# Side-chain requirements for a minibinder against a 3'-5' exonuclease

The site considered here, on a 3'-5' exonuclease, poses a problem of mixed chemistry. An exposed strand offers backbone hydrogen bonds, while the neighbouring loop and helix set acidic side chains among nonpolar ones and an arginine. A binder must cover this surface while compensating the polar groups that it takes out of water.

Target sequence: MVAFDVETPNSRGDRICSAGLTVIENNRVVQTTEIRINPEAEFDWRCIRVHGIRPQDVEDEPAFPEVWDRIRDIMENSVILAHNATFDLGVLKRLLDHYELDFHPVRYADTLTISRAVYGKTMPNHKLGTLCAELGIPLDAHQAGSDSFGCAELYLRMQETAGSLTSFDRVYRFF

Starting design, a 67-residue minibinder: QKRLTIKINFHAENDAEARAVAAELLEAARAHAERSGNERLLDAKLEQLSPTRWRFVQRSLVKERRQ

Folding the sequences together gives this model.
């Protein structure tokens, strides 16, 4: 399984300035990868306030087509986890469309949907940051891909609580 | 030319385990650069973040796509 998170330069939802990918193998987080990306788009200051990535931080990074094969290779043959998954997968879809790139359908599970079923009203809300804080999942402000790590750890904790979560698997089509 | 930086965080109990993981990541980075034909590995380094948390940082030059 691979947890996937993106940061966006603006609210158009068709570009990314960062991708985080956290790999789960044998019910354990094994690695978290962060890639900074030149979005080739204007930045909204409100987005900068959320993730701290400024235009100057990524102006020398490759654009998405130059790094897509690395991201694809990590995601390939895995169930994709994301918190509010249609957001991150939707951004990826529009990004692929923009650059005329392809991706096959993926199996995915939305940790927001799962958390509502597993925890319900026992949590104050189902935001990733709130769930991680309540469960004692560390968010390392200095680690890349922090949200993808939190998403992966959250999935593992929910699996410990509720058993198998494979009934939440869905298919996402990029065409 | 663009400079690609990839950061990979992982868990290892000690230096020997961390170096073994880093060696695997380095080999993967070299294999990818050879397959791509437009990427050249510049360097890689292993950083310790805590007694059990580690970061592998690789840097490459990537040939820009034609505009």
């Amino acid at each position: 399984m691979v947890a996937f998170d993106v940061e966006t330069p603006n609210s158009r939802g068709d570009r990314i300035c960062s991708a985080g990918l956290t790999v789960i193998e044998n019910n354990r987080v094994v690695q978290t990868t962060e890639i900074r990306i030149n979005p080739e788009a204007e930045f909204d200051w409100r987005c900068i306030r959320v993730h701290g990535i400024r235009p100057q931080d990524v102006e020398d990074e490759p654009a998405f087509p130059e790094v897509w094969d690395r991201i694809r290779d990590i995601m390939e043959n895995s169930v994709i986890l994301a918190h509010n998954a249609t957001f991150d997968l939707g951004v990826l879809k529009r990004l692929l469309d923009h650059y005329e790139l392809d991706f096959h359908p993926v199996r995915y599970a939305d940790t927001l949907t799962i958390s509502r079923a597993v925890y319900g009203k026992t949590m104050p809300n189902h935001k990733l940051g709130t769930l991680c804080a309540e469960l004692g999942i560390p968010l390392d402000a200095h680690q890349a891909g922090s949200d993808s790590f939190g998403c992966a750890e959250l999935y593992l904790r929910m699996q410990e609580t509720a058993g198998s979560l494979t009934s939440f698997d869905r298919v996402y089509r990029f065409f | 030319q663009k400079r690609l930086t990839i950061k990979i965080n992982f868990h290892a109990e000690n230096d020997a385990e961390a170096r073994a993981v880093a060696a695997e990541l380095l080999e993967a980075a070299r294999a990818h650069a050879e397959r791509s034909g437009n990427e050249r590995l510049l360097d890689a380094k292993l950083e310790q973040l805590s007694p059990t948390r580690w970061r592998f940082v690789q840097r490459s030059l990537v040939k820009e796509r034609r505009q």

All structures and binding outcomes below are computational estimates, and none has been measured.

Initially, the binder's first strand pairs with the target backbone at T32, E34 and D60, while binder H32, E39, V62 and R65 meet the helix bearing target E66 and R70. Each variant is built on and compared with the reference, the best design up to that point. All changes are in the binder.

## 1. K7R

K7, in the first strand, pairs through its backbone with target E34. With K7R, binding rises according to the model, and this variant becomes the reference. Arginine keeps the pairing but brings its charge near target R36, and binder H32 loses a hydrogen bond to target D69. These contacts do not explain the gain.

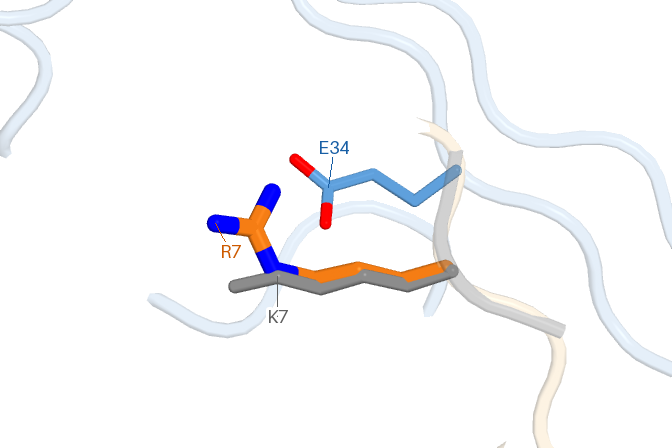
K7R beside target E34, with the old side chain in gray, the new one in orange and target residues in blue. Dashes in these pictures mark polar contacts in a single prediction; the text counts only contacts that most of the models share.

## 2. N9S

Further along the strand, N9 is hydrogen-bonded to target T32, backbone to backbone. Under N9S, the interface is predicted to become stronger, and serine is carried forward. The pairing persists and no contact is added. Asparagine generally favors strand geometry less than serine does, which may account for the difference.

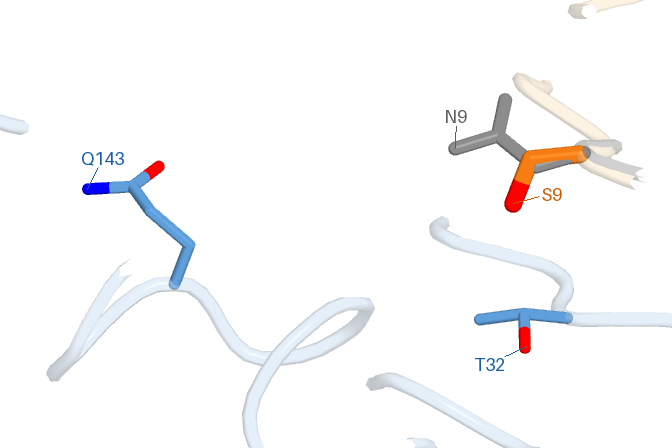
N9S with target T32 and Q143.

## 3. I8N+V62I

I8, in the first strand, rests against target Q31 and T33, while V62, in the third, lies against target P62 and E66. I8N+V62I seems, in the model, to diminish affinity and is discarded.

N8 stays against both partners and forms hydrogen bonds with them, but I62 only grazes its neighbours, and binder K2 loses its bond to the backbone of target E59. The new polar bonds may not repay the cost of desolvating an amide, or isoleucine may fit poorly at 62. The two effects cannot be separated.

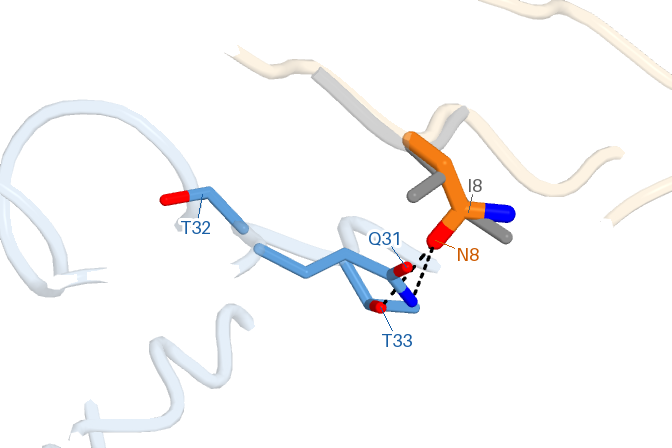
I8N with target Q31, T32 and T33.

## 4. S9T+E17A

S9 pairs with the backbone of target T32, whereas E17, in the binder's helix, has no lasting target contact. The computed verdict on S9T+E17A is unchanged binding, so the reference stands. Threonine preserves the pairing and alanine remains out of contact, as expected if the backbone bond tolerates different side chains.

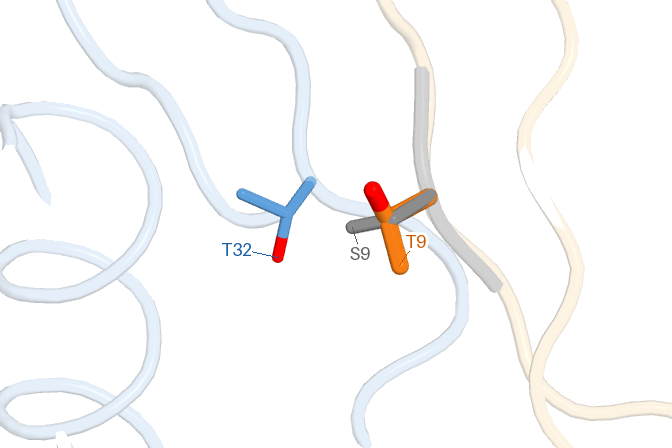
S9T beside target T32.

## 5. F10H

F10, in the first strand, only brushes target V30. Applied to the reference, F10H is predicted to disfavor binding, and phenylalanine stays. Histidine makes equally marginal contact, so the interface offers no explanation. The more hydrophobic ring may support the binder's own fold.

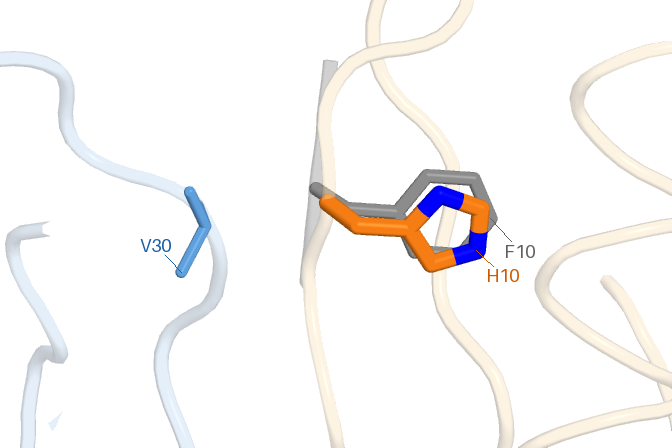
F10H near target V30.

## 6. L42V

L42, in the second strand, makes no consistent contact with the target. With L42V, modelled binding holds steady, and the change is not retained. Valine is likewise out of contact, which probably explains the tolerance.

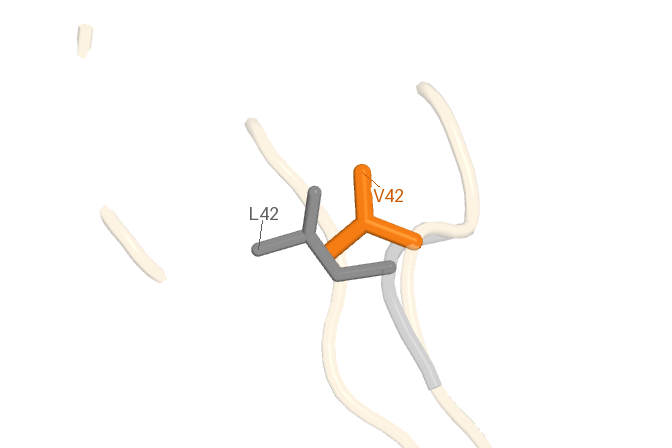
L42V, with no target residue close enough to be drawn.

## 7. H32N+A33V

In the binder's helix, H32 lies against target R70 and forms a hydrogen bond with it, while A33 has no stable target contact. Under H32N+A33V, the interface is expected to become stronger, and both changes enter the reference.

N32 and V33 touch R70 only lightly, and binder L4 no longer rests against it. Elsewhere, binder N38 gains a hydrogen bond to target E66, and binder E64 settles against E66 while bonding to the backbone of target A63. The benefit may come from this shift of contact toward the binder's loops, though neither change can be credited alone.

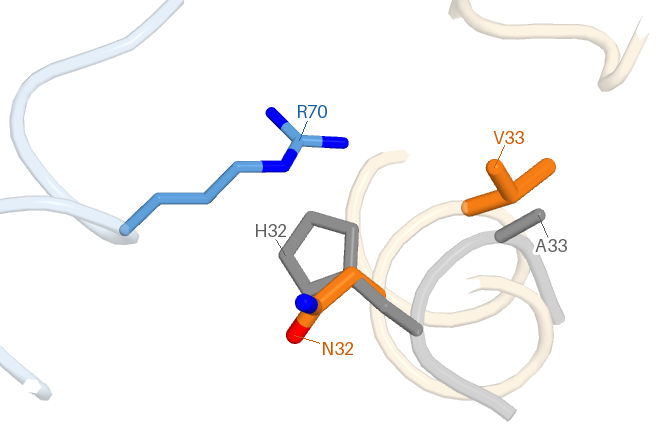
H32N+A33V beside target R70.

## 8. S9Y+V21R

S9 meets target T32 through the backbone, and V21, in the helix, has no persistent partner on the target. S9Y+V21R seems to enhance predicted affinity, and the pair is adopted.

Y9 retains the backbone bond and adds side-chain contact with T32, while R21 reaches target Q31 with a hydrogen bond. An aromatic ring can cover a neighbouring strand, and arginine can span a gap that valine cannot, so either could contribute.

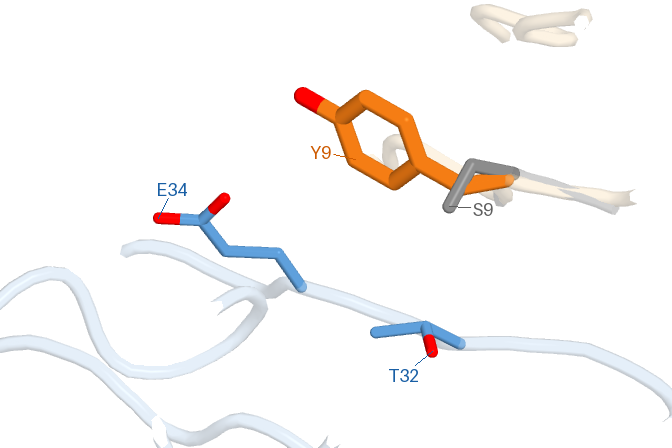
S9Y with target T32 and E34.

## 9. E39Q

E39, in the second strand, forms a salt bridge with target R70. For E39Q, the prediction is binding unchanged from the reference, which keeps its glutamate. Glutamine hydrogen-bonds to R70 instead, and binder R7 no longer sits near target R36. A neutral polar partner apparently serves R70 about as well as a charged one.

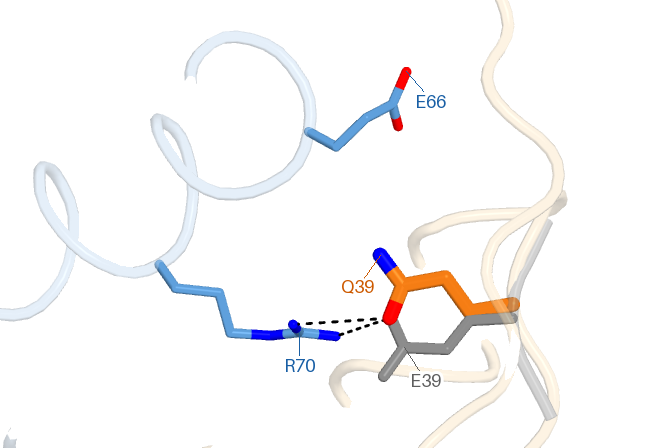
E39Q with target E66 and R70.

## 10. R21T

R21 donates a hydrogen bond to target Q31. Applied to the reference, R21T is computed to be neutral for binding, and arginine remains. The shorter threonine loses the bond, and the side-chain contact between binder Y9 and target T32 also lapses, so neither interaction appears essential. This hints that tyrosine matters more than arginine in variant 8, although its contact with T32 may not be the reason.

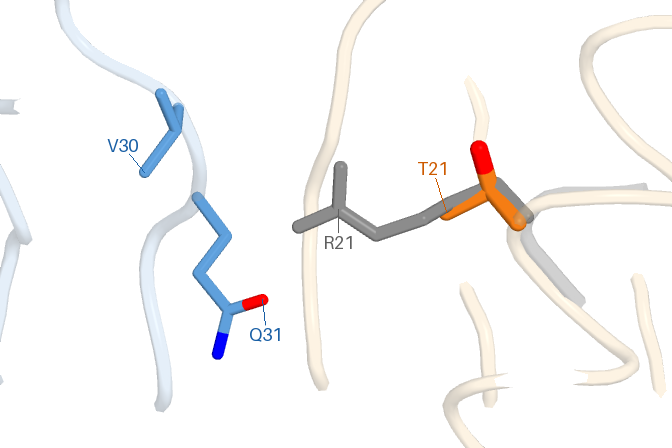
R21T with target V30 and Q31.

## 11. V62R

Binder V62 sits against target E66. With V62R, binding drops steeply in the model, and the variant is rejected.

Arginine stays against E66 and bonds to its backbone, but places a positive charge near target R70. Although binder T5 gains a hydrogen bond to target E61, binder K2 loses contact with target D60 and E61, and binder L4 with target V67. Bulk and charge repulsion plausibly unsettle the start of the first strand. Together with variant 3, this suggests little room for anything larger than valine.

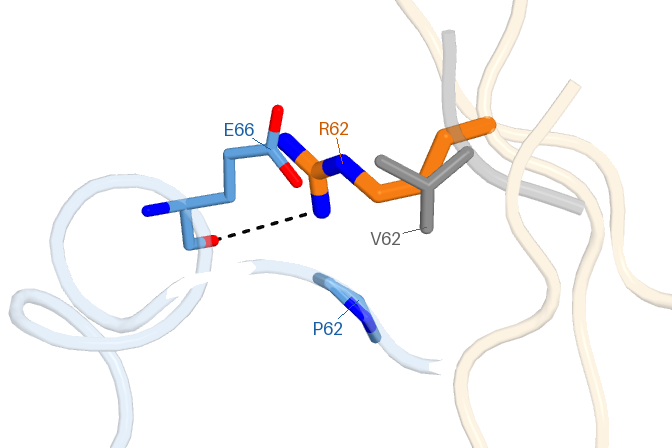
V62R with target P62 and E66.

## 12. K2R+N32R

K2 lies along target D60, E61 and P62 and bonds to the backbone of E59, while N32 just reaches target R70. Under K2R+N32R, the interface is predicted to become much weaker, and neither change is kept.

R2 holds on to E61 and P62 but loses E59 and D60, and R32 presses against the like-charged R70. The hydrogen bonds from binder N38 to target E66 and from binder E64 to target A63 disappear. Repulsion at R70 would echo variant 11, but a poorer fit at position 2 could equally be responsible.

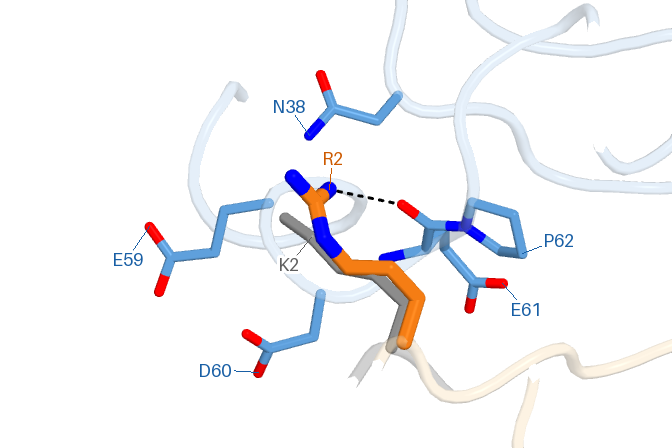
K2R with target N38, E59, D60, E61 and P62.

## 13. S50G

S50, in the second strand, has no regular contact with the target. S50G seems to leave computed affinity intact and is not adopted. Glycine makes no contact either, and any added flexibility has no evident effect.

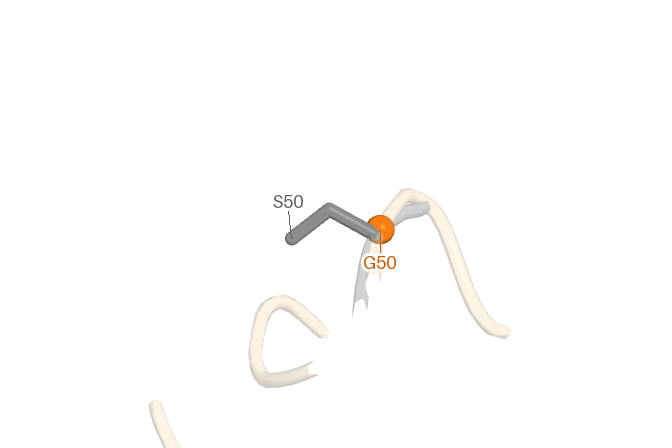
S50G, with no target residue near enough to be shown.

## 14. E39Q+R59T

E39 is salt-bridged to target R70, while R59, in the third strand, lacks a steady target partner. The modelled verdict on E39Q+R59T is unchanged binding, and the reference stands. Here Q39 has no bond to R70 and only skims target E66, T59 remains out of contact, and binder E64 loses its like-charge proximity to E66. Even a hydrogen bond from position 39 appears dispensable.

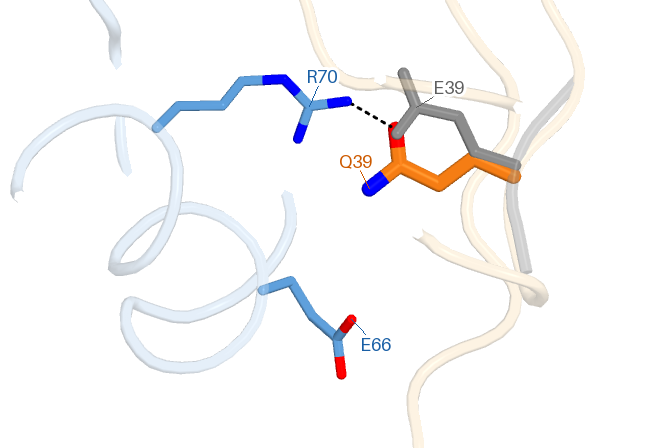
E39Q with target E66 and R70.

## 15. A28Q+S50G

Neither A28 in the helix nor S50 in the second strand engages the target consistently. Applied to the reference, A28Q+S50G is predicted to be neutral and is set aside. Both new residues remain out of contact, so glutamine's polar group apparently finds no partner on the target.

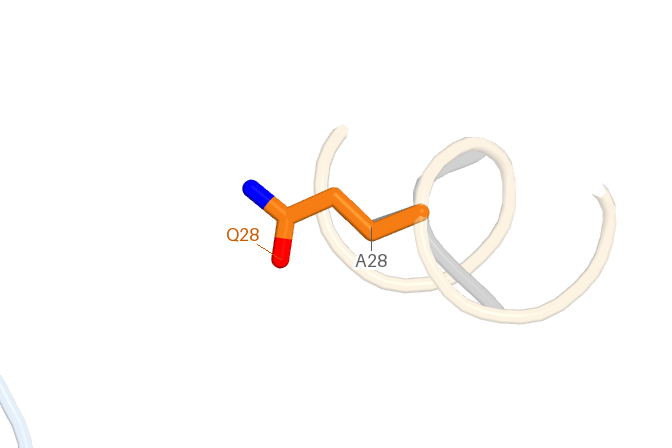
A28Q, with no target residue close enough to be drawn.

## 16. A28Q+E39Q

This variant alters A28, which has no steady target contact, and E39, the salt-bridge partner of target R70. With A28Q+E39Q, binding holds steady by prediction, and the reference is kept. Q28 makes no contact and Q39 grazes target E66, while binder N32 moves against target R70 and binder E64 against target P62. These small adjustments may offset the lost bridge, if it contributes much at all.

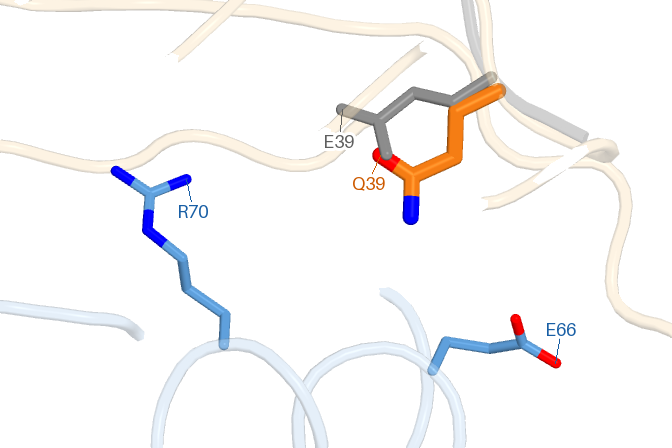
E39Q beside target E66 and R70.

## 17. L25W+E64I

L25, in the helix, lightly touches target Q31. E64, in a loop, bonds to the backbone of target A63 and lies against target E66 despite their like charges. Under L25W+E64I, the interface is expected to become far weaker, and the pair is rejected.

W25 rests against Q31 and forms a hydrogen bond with it, while binder R21 switches from Q31 to the backbone of target V30, and binder Y9 loses side-chain contact with target T32. I64 loses the A63 bond and scarcely reaches E66, and binder N38 also loses its bond to E66. Because variant 10 tolerates the same losses at Q31 and T32, the damage around E66 is the more plausible cause, though crowding by tryptophan cannot be excluded.

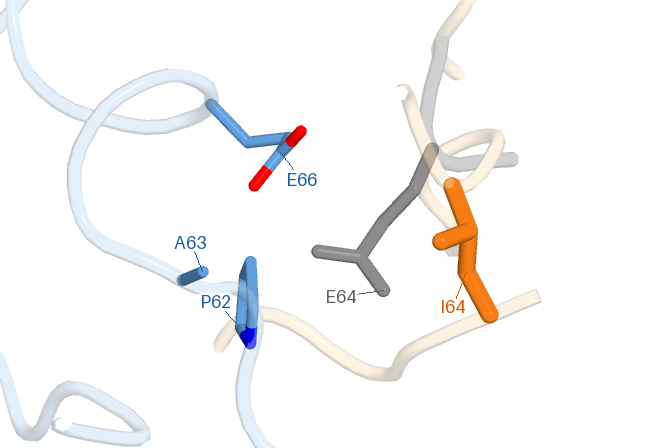
E64I with target P62, A63 and E66.

## 18. E24R+E39Q

E24, in the helix, has no lasting target contact, and E39 pairs with the charge of target R70. E24R+E39Q seems to leave modelled affinity intact, so the reference is unchanged. R24 stays out of contact and Q39 hydrogen-bonds to R70. Binder N32 also meets R70, and binder R21 gains a bond to the backbone of target V30, without evident benefit.

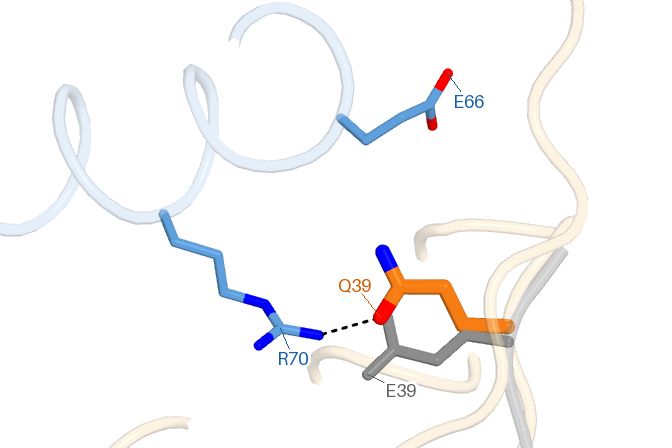
E39Q with target E66 and R70.

## The best design and what the site favors

The best design is variant 8, which differs from the start by K7R+N9Y+V21R+H32N+A33V. It is predicted to bind far better than the starting design, and its modelled interface is a confident one.

Final sequence: QKRLTIRIYFHAENDAEARARAAELLEAARANVERSGNERLLDAKLEQLSPTRWRFVQRSLVKERRQ

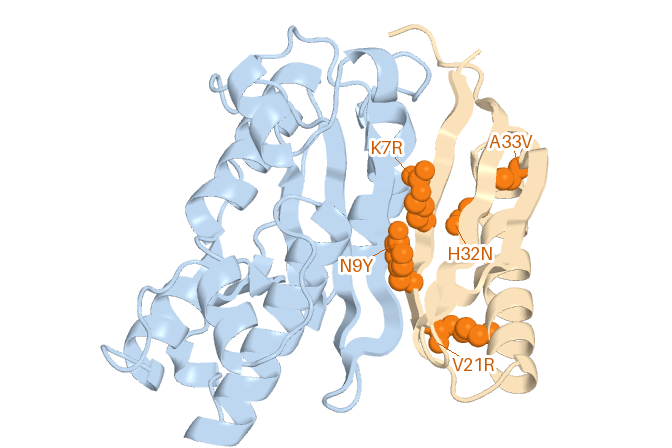
The final complex, with the target in pale blue, the binder in pale orange and the side chains that differ from the start as orange spheres.

The predictions favor a binder whose first strand pairs with target D60, E34 and T32 through positions 3, 7 and 9. Arginine is preferred to lysine at 7, and the best design has tyrosine at 9, where serine already improves on asparagine. Nonpolar L4, I6 and I8 cover target P62 and V67, I35, and Q31 and T33, respectively, while binder K2 lies along the acidic loop. Phenylalanine is favored over histidine at 10.

Around target E66, the models favor a compact valine at binder position 62, flanked by polar loop residues: N38 and R65 bonding to E66, and E64 to the backbone of target A63. Near target R70, N32 and V33 are favored as a pair, and position 39 accepts glutamate or glutamine. Binder positions 17, 21, 24, 28, 42, 50 and 59 tolerate the changes examined.

The predictions argue against placing arginine near target R70, enlarging position 62, or giving up the loop hydrogen bonds to target A63 and E66, although only V62R among these cases is tested alone. An added hydrogen bond to target Q31 is no guarantee of better predicted binding.